Student: The target is a DUF192 domain-containing protein from Sphingomonadales.

Target sequence: MKSILGPVLLSLMATGLAAGGCTPSAEQPKAAASETTATRHPVSGLAIVPVTLTIDGKTHEIAAEYAGTPQERARGLMFRTELGADEGMIFDFSTTDSQPSRQGFWMKNTVIPLDIIFVKVDGTIDTIGANAEPYSLESVRSTGPVMYVLELAGGRAAELGLEAGDKVTFTAPAG

Starting minibinder: LPYRFLYNFEKIFEFFQKVFPGMFDDIDVDKLSEEEEDEIMKEMYEEFEKNPELWDKYFAFLSQ

Backbone model:
Amino acid sequence: MKSILGPVLLSLMATGLAAGGCTPSAEQPKAAASETTATRHPVSGLAIVPVTLTIDGKTHEIAAEYAGTPQERARGLMFRTELGADEGMIFDFSTTDSQPSRQGFWMKNTVIPLDIIFVKVDGTIDTIGANAEPYSLESVRSTGPVMYVLELAGGRAAELGLEAGDKVTFTAPAG
Amino acid sequence: LPYRFLYNFEKIFEFFQKVFPGMFDDIDVDKLSEEEEDEIMKEMYEEFEKNPELWDKYFAFLSQ
Repeated sequence: MKSILGPVLLSLMATGLAAGGCTPSAEQPKAAASETTATRHPVSGLAIVPVTLTIDGKTHEIAAEYAGTPQERARGLMFRTELGADEGMIFDFSTTDSQPSRQGFWMKNTVIPLDIIFVKVDGTIDTIGANAEPYSLESVRSTGPVMYVLELAGGRAAELGLEAGDKVTFTAPAG
Repeated sequence: LPYRFLYNFEKIFEFFQKVFPGMFDDIDVDKLSEEEEDEIMKEMYEEFEKNPELWDKYFAFLSQ
């Protein structure tokens, strides 16, 4: 039996690209800028999705890192020293949970204050844990069952006038 | 590496009962105060710190 077909085909395709995992995509900002590449956060590698806040009929957009897996959600914004005024993280539990549930949250290893916004399955805000204290192990909890959490820089919800009952909408990334 | 913990108390409690049969057998989760939940949560988190391998098991449990 000949082994000619398998080795040649595999070496052409697989071996060369493994070493070139760092092909100069960073050197081709033009190609990245002109292409509809999924936007990824440079620190976490998470997809960035637009999150729309609707406050008294007016909209505001947040560029949020999307945390969909249990690992991504558990890591959160740990050790981040900066979060821009229109940046955040959206935690999506619908990836693993068929039903909304009451959620709790710690500020363990979180070095900046955060607003923790608990969002019901219908996209309305349940509660806001405003200005959660860095490093605190006091639980910040939703009042009722939620499916999502949005985190903003501490104080940002107050600046926007965001309150329980306001709407938070987004579309999960394609993957 | 430690994780920041965004948790569903009932799910993490169920996980611990599976991994440590008999732990917290006398606890009725529906009757816990928030303070009691917090104390139990801290005990469960200490177990993760002692046994970091539990994180992978917990994440697998959540993904089922």

All structures and binding effects here come from computation, not measurement.

The first variant is R4H+N8D+F59Y. Binder Arg4 forms a salt bridge with target Glu151 and hydrogen bonds with Ala74, Trp106 and Thr110. Asn8 bonds to target Ser101 and Gln103, and Phe59 rests against target Pro70, Gln71 and Ala74. Is the predicted effect positive, negative or null?

Tutor: Strongly negative, most likely, with no reliable binding pose. Histidine lacks arginine's reach and dependable charge, though any of the substitutions could be responsible.

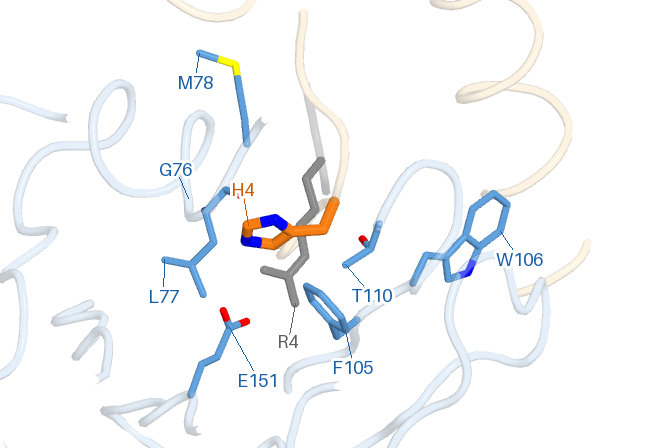
R4H near target Met78, Phe105, Trp106 and Glu151, with the old side chain gray, the new one orange and target residues blue. Here and below, any dashes link polar atoms that lie close in one sampled model; the text counts only contacts that most of the models share.

Student: In L1E+K18L+E34D, only Glu34 has steady contacts, pairing with target Arg102 and Arg141. Is this variant predicted to bind more strongly?

Tutor: Yes, it appears to, and it becomes the parent. The shorter Asp34 keeps the Arg102 salt bridge and a backbone hydrogen bond to Arg141, but loses the Arg141 salt bridge. Binder Pro2 gains a backbone bond to target Arg75, while Phe5 loses one to Trp106. These mixed changes don't explain the gain.

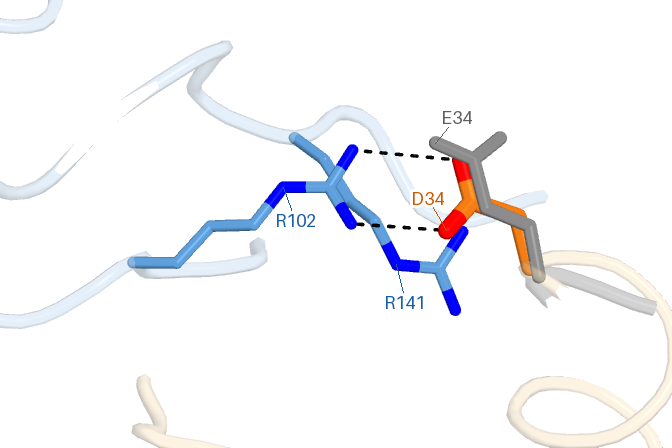
E34D beside target Arg102 and Arg141.

Student: P2H+Y45E changes Pro2, which touches target Arg75, Met78 and Phe79, and helical Tyr45, which lies against target Trp106 and Lys108. Where does it land relative to the parent?

Tutor: Below it, by prediction. His2 keeps only Phe79. Glu45 still touches Trp106 and pairs with Lys108, but charge may be a poor exchange for a broad aromatic surface.

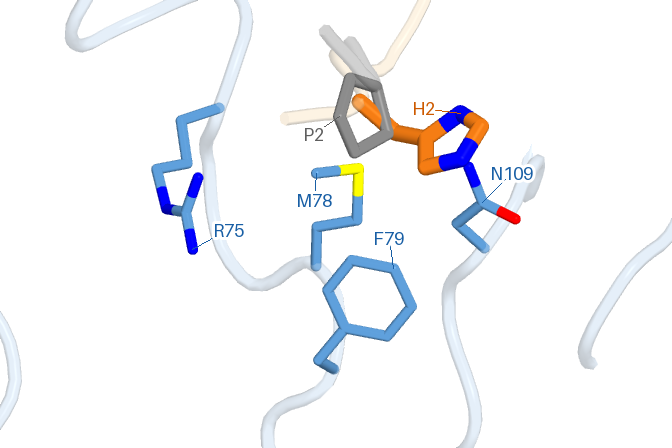
P2H near target Arg75, Met78 and Phe79.

Student: P2H+F5M+L6V combines that Pro2 substitution with two in the binder's strand. Phe5 only grazes target Gly104, Phe105 and Trp106, while Leu6 contacts Arg73, Ala74, Phe91 and Phe105. How would you rate it?

Tutor: Strongly positive, most likely, making it the new parent. Met5 lies against Trp106 and restores the backbone bond to it, and Val6 contacts Arg73, Phe93 and Phe105. Flexible methionine and strand-favoring valine may seat the strand better, though neither is tested alone. His2, again touching Phe79, is evidently tolerated.

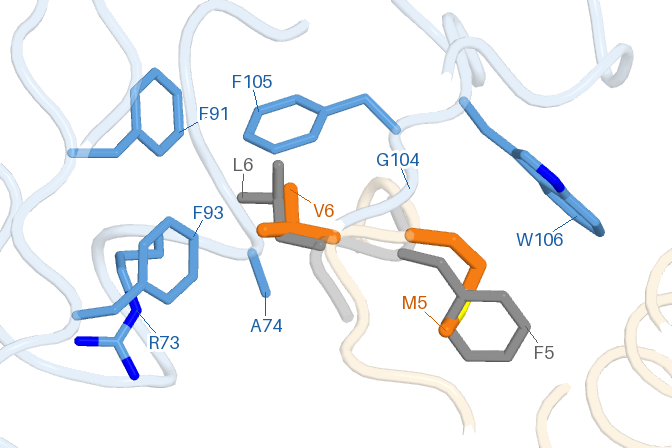
L6V and F5M near target Phe93, Phe105 and Trp106.

Student: R4K+M5R+D34S alters the residues engaging target Glu151, Trp106 and Arg102, respectively. Is stronger binding predicted?

Tutor: No, it appears much weaker, and no convincing complex forms. Lysine keeps the charge but lacks arginine's branched hydrogen-bonding group, Arg5 brings charge to a hydrophobic contact, and serine cannot make a salt bridge. Each could contribute.

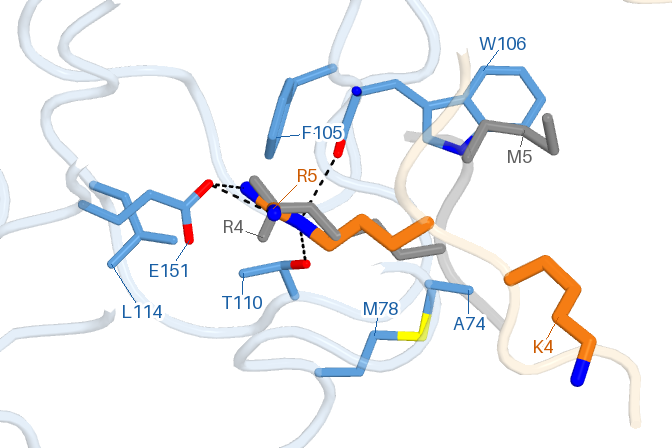
M5R and R4K near target Trp106 and Glu151.

Student: Y3F+R4P+M5F changes Tyr3, which hydrogen-bonds to target Gln71, along with Arg4 and Met5, both bonded to Trp106. Where does it fall?

Tutor: Far below the parent in the prediction, with its placement uncertain. Phenylalanine lacks Tyr3's hydroxyl, and proline has neither charge nor a backbone NH, so several polar links are probably lost together.

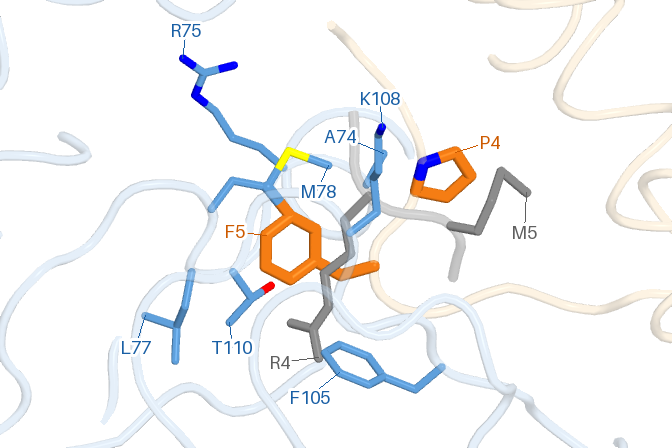
R4P and M5F near target Ala74, Met78 and Phe105.

Student: In D26G+M41L, loop residue Asp26 has no lasting target contact, and helical Met41 just brushes target Trp106. Positive, negative or null?

Tutor: Positive, most likely, and both substitutions carry forward. Leu41 lightly touches target Trp106, Ser139 and Arg141, and binder Val6 gains contact with Ala74. Gly26 stays off the interface. The contacts explain little, so the benefit may lie in the binder's own fold.

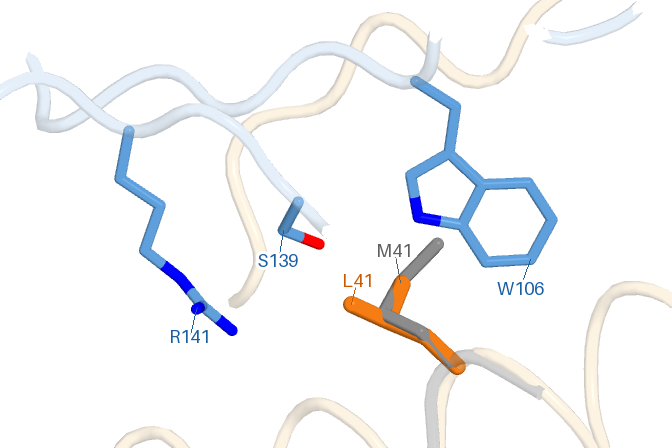
M41L near target Trp106, Ser139 and Arg141.

Student: Y3F+R4P+Y7F removes Tyr3's hydroxyl near target Gln71, Arg4's charge near Glu151, and Tyr7's hydroxyl near Ser139. Is it predicted to bind more strongly?

Tutor: No, it appears far weaker, and the pose shifts. Phe7 keeps its backbone pairing with target Gly104, Phe3 moves to Trp106, and Met5 takes up the space by Glu151. New nonpolar contacts apparently cannot replace the lost salt bridge and hydrogen bonds.

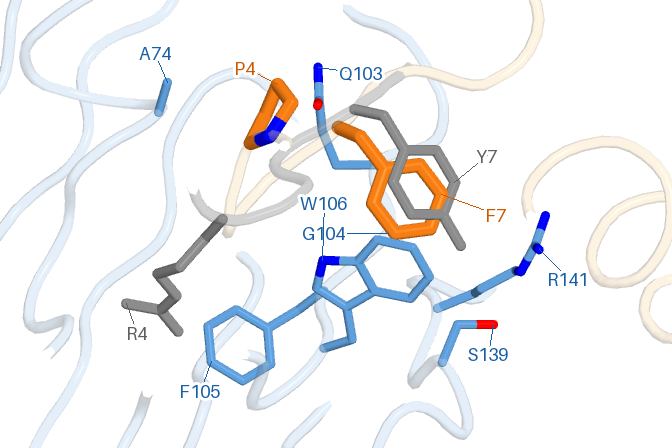
R4P and Y7F near target Gly104, Trp106 and Ser139, with the old binder laid onto the new pose.

Student: E43K+Y45E changes Glu43, which is off the interface, and Tyr45, against target Trp106 and Lys108. Where does it land?

Tutor: The prediction puts it below the parent. Lys43 makes no steady contact, while binder Glu45 and Glu49 both pair with Lys108. Exposed salt bridges often contribute little because water competes for the charges, so they may not make up for the ring.

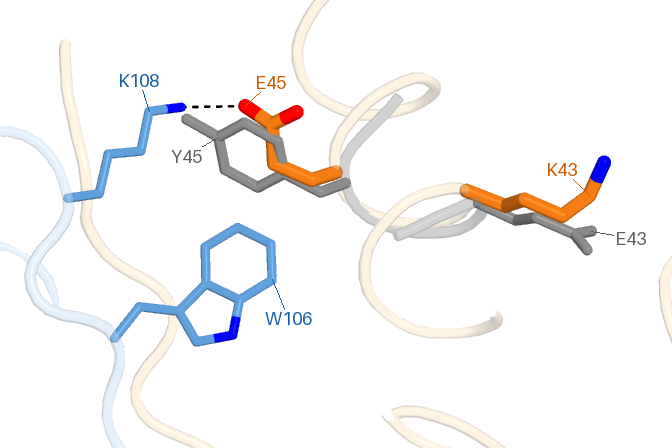
Y45E and E43K, with target Trp106 and Lys108.

Student: E37Q+Y45E pairs the same Tyr45 substitution with one at Glu37, which forms a salt bridge with target Arg141. What is your rating?

Tutor: Negative, most likely. Neutral Gln37 only skims Arg141, and binder Glu45 and Glu49 again pair with Lys108. Either the lost charge or the lost ring could matter.

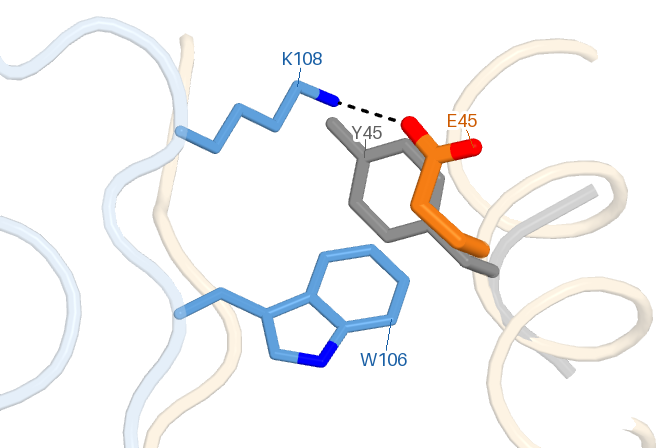
Y45E beside target Trp106 and Lys108.

Student: In D38Q+K42V+E49D, Asp38 engages target Ser139 and Arg141, Lys42 leans on Trp106, and Glu49 hardly reaches Lys108. Is binding predicted to improve?

Tutor: No, it appears weaker. Gln38 hydrogen-bonds to target Leu137 and Ser139 but gives up the Arg141 salt bridge, a plausible cost. Val42 still meets Trp106, and Asp49 has no stable partner.

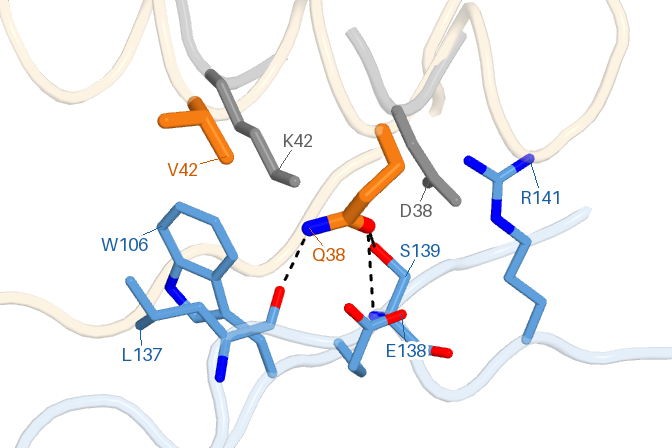
D38Q and K42V near target Trp106, Ser139 and Arg141.

Student: L41F+K42R+F59L changes Leu41 and Lys42, both beside target Trp106, and Phe59, against target Pro70, Gln71 and Ala74. How does it compare?

Tutor: It is predicted far below the parent. Phe41 makes fuller contact, but Arg42 leaves Trp106 for target Glu138, and Leu59 retains only Ala74. Binder Tyr3 also loses Gln71 and Arg75, suggesting that the hold on this target helix loosens.

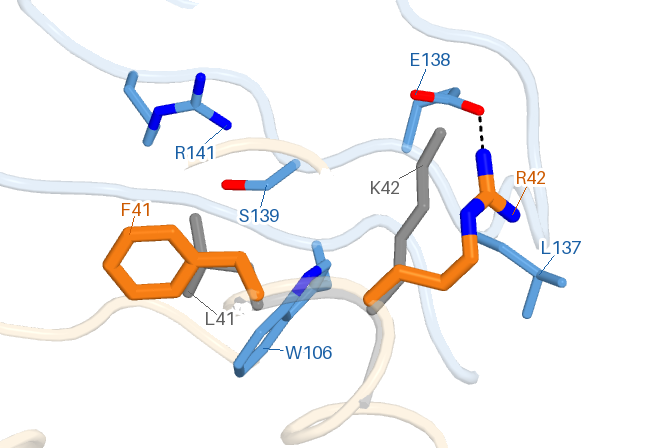
L41F and K42R near target Trp106, Glu138 and Arg141, with the old binder laid onto the new pose.

Student: R4I+D34Y+F59Y replaces the residues paired with target Glu151 and Arg102, plus Phe59 against the target helix. Positive, negative or null?

Tutor: Strongly negative, most likely. Ile4 keeps only a backbone bond to Trp106, Tyr34 holds Arg141 but not Arg102, and Tyr59 loses Ala74. Binder Tyr3 also leaves Gln71. Losing the charged anchors at both ends of the site is a likely cause.

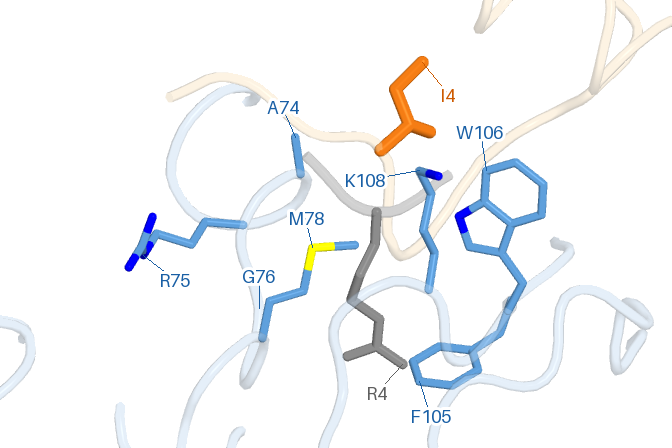
R4I near target Ala74, Met78 and Trp106.

Student: M23K+E37Q changes Met23, a loop residue off the interface, and Glu37, paired with target Arg141. Is stronger binding predicted?

Tutor: No, it appears comparable, and the parent stays. Lys23 finds no partner and Gln37 scarcely meets Arg141. That salt bridge seems dispensable, perhaps because binder Asp38 also pairs with Arg141. This points to Y45E as the cost in E37Q+Y45E.

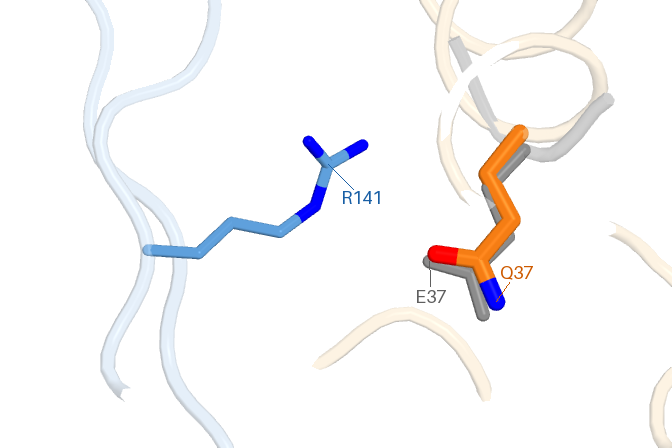
E37Q beside target Arg141.

Student: F20L+Y45E changes Phe20, with no steady target contact, and Tyr45, against target Trp106 and Lys108. Where does it land?

Tutor: Below the parent, as modelled. Leu20 stays off the interface, while Glu45 touches both target residues and pairs with Lys108. Every Y45E variant falls back whatever accompanies it, suggesting this surface prefers the ring.

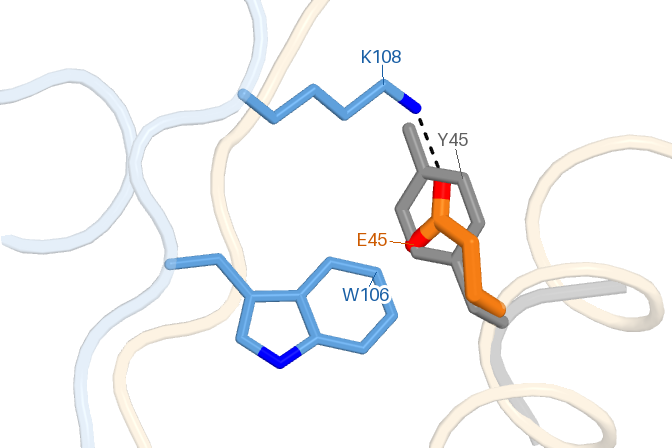
Y45E next to target Trp106 and Lys108.

Student: In R4P+V6F+S63L, Arg4 pairs with target Glu151, Val6 sits against Phe93 and Phe105, and Ser63 lightly touches Pro70. How would you rate it?

Tutor: Strongly negative, most likely. Phe6 reaches deeper, to target Ile116, Phe118 and Val149, and Leu63 rests on Pro70. But Pro4 loses the salt bridge and hydrogen bonds, and binder Tyr3 loses Gln71. Extra hydrophobic contact apparently cannot compensate, although Phe6 may itself be a poor fit.

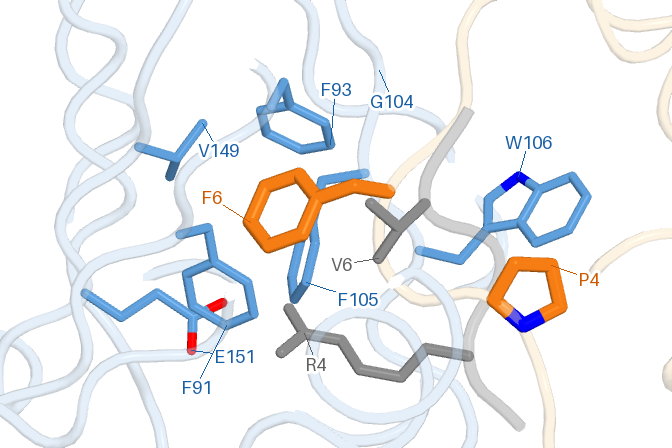
V6F and R4P near target Phe91, Phe105 and Glu151.

Student: Which design is best overall, and what does this target want?

Tutor: The best carries L1E+P2H+F5M+L6V+K18L+D26G+E34D+M41L. It is predicted to bind far more strongly than the start, with a confidently modelled interface.

Final sequence: EHYRMVYNFEKIFEFFQLVFPGMFDGIDVDKLSDEEEDEILKEMYEEFEKNPELWDKYFAFLSQ

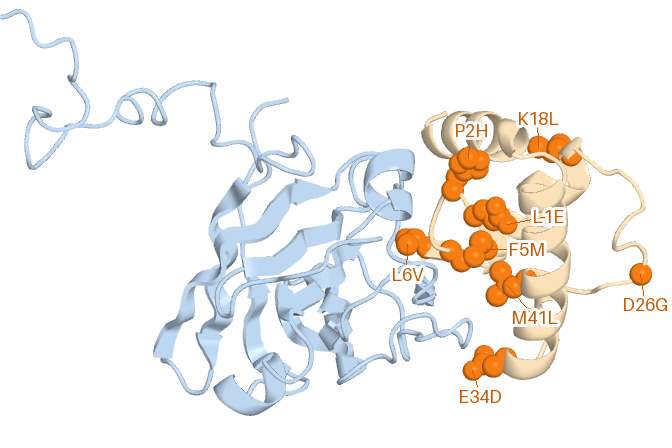
The final complex, with the target pale blue, the binder pale orange and side chains that differ from the start as orange spheres.

The predictions favor a short binder strand paired with target Gly104 and Trp106, with methionine at position 5 and a compact hydrophobic residue such as valine at 6. Just before it, they favor Arg4 reaching target Glu151. Every variant replacing that arginine fares far worse, though always with other substitutions. Tyrosines at 3 and 7 supply hydrogen bonds to target Gln71 and Ser139.

On the binder's helices, the predictions favor aspartates at 34 and 38 facing target Arg102 and Arg141, while the charge at 37 seems optional. They also favor Tyr45 against target Trp106 and Lys108, and Phe59 against Pro70, Gln71 and Ala74. They argue against replacing Arg4, trading Tyr45's ring for a negative charge, or giving up polar anchors for hydrophobic bulk.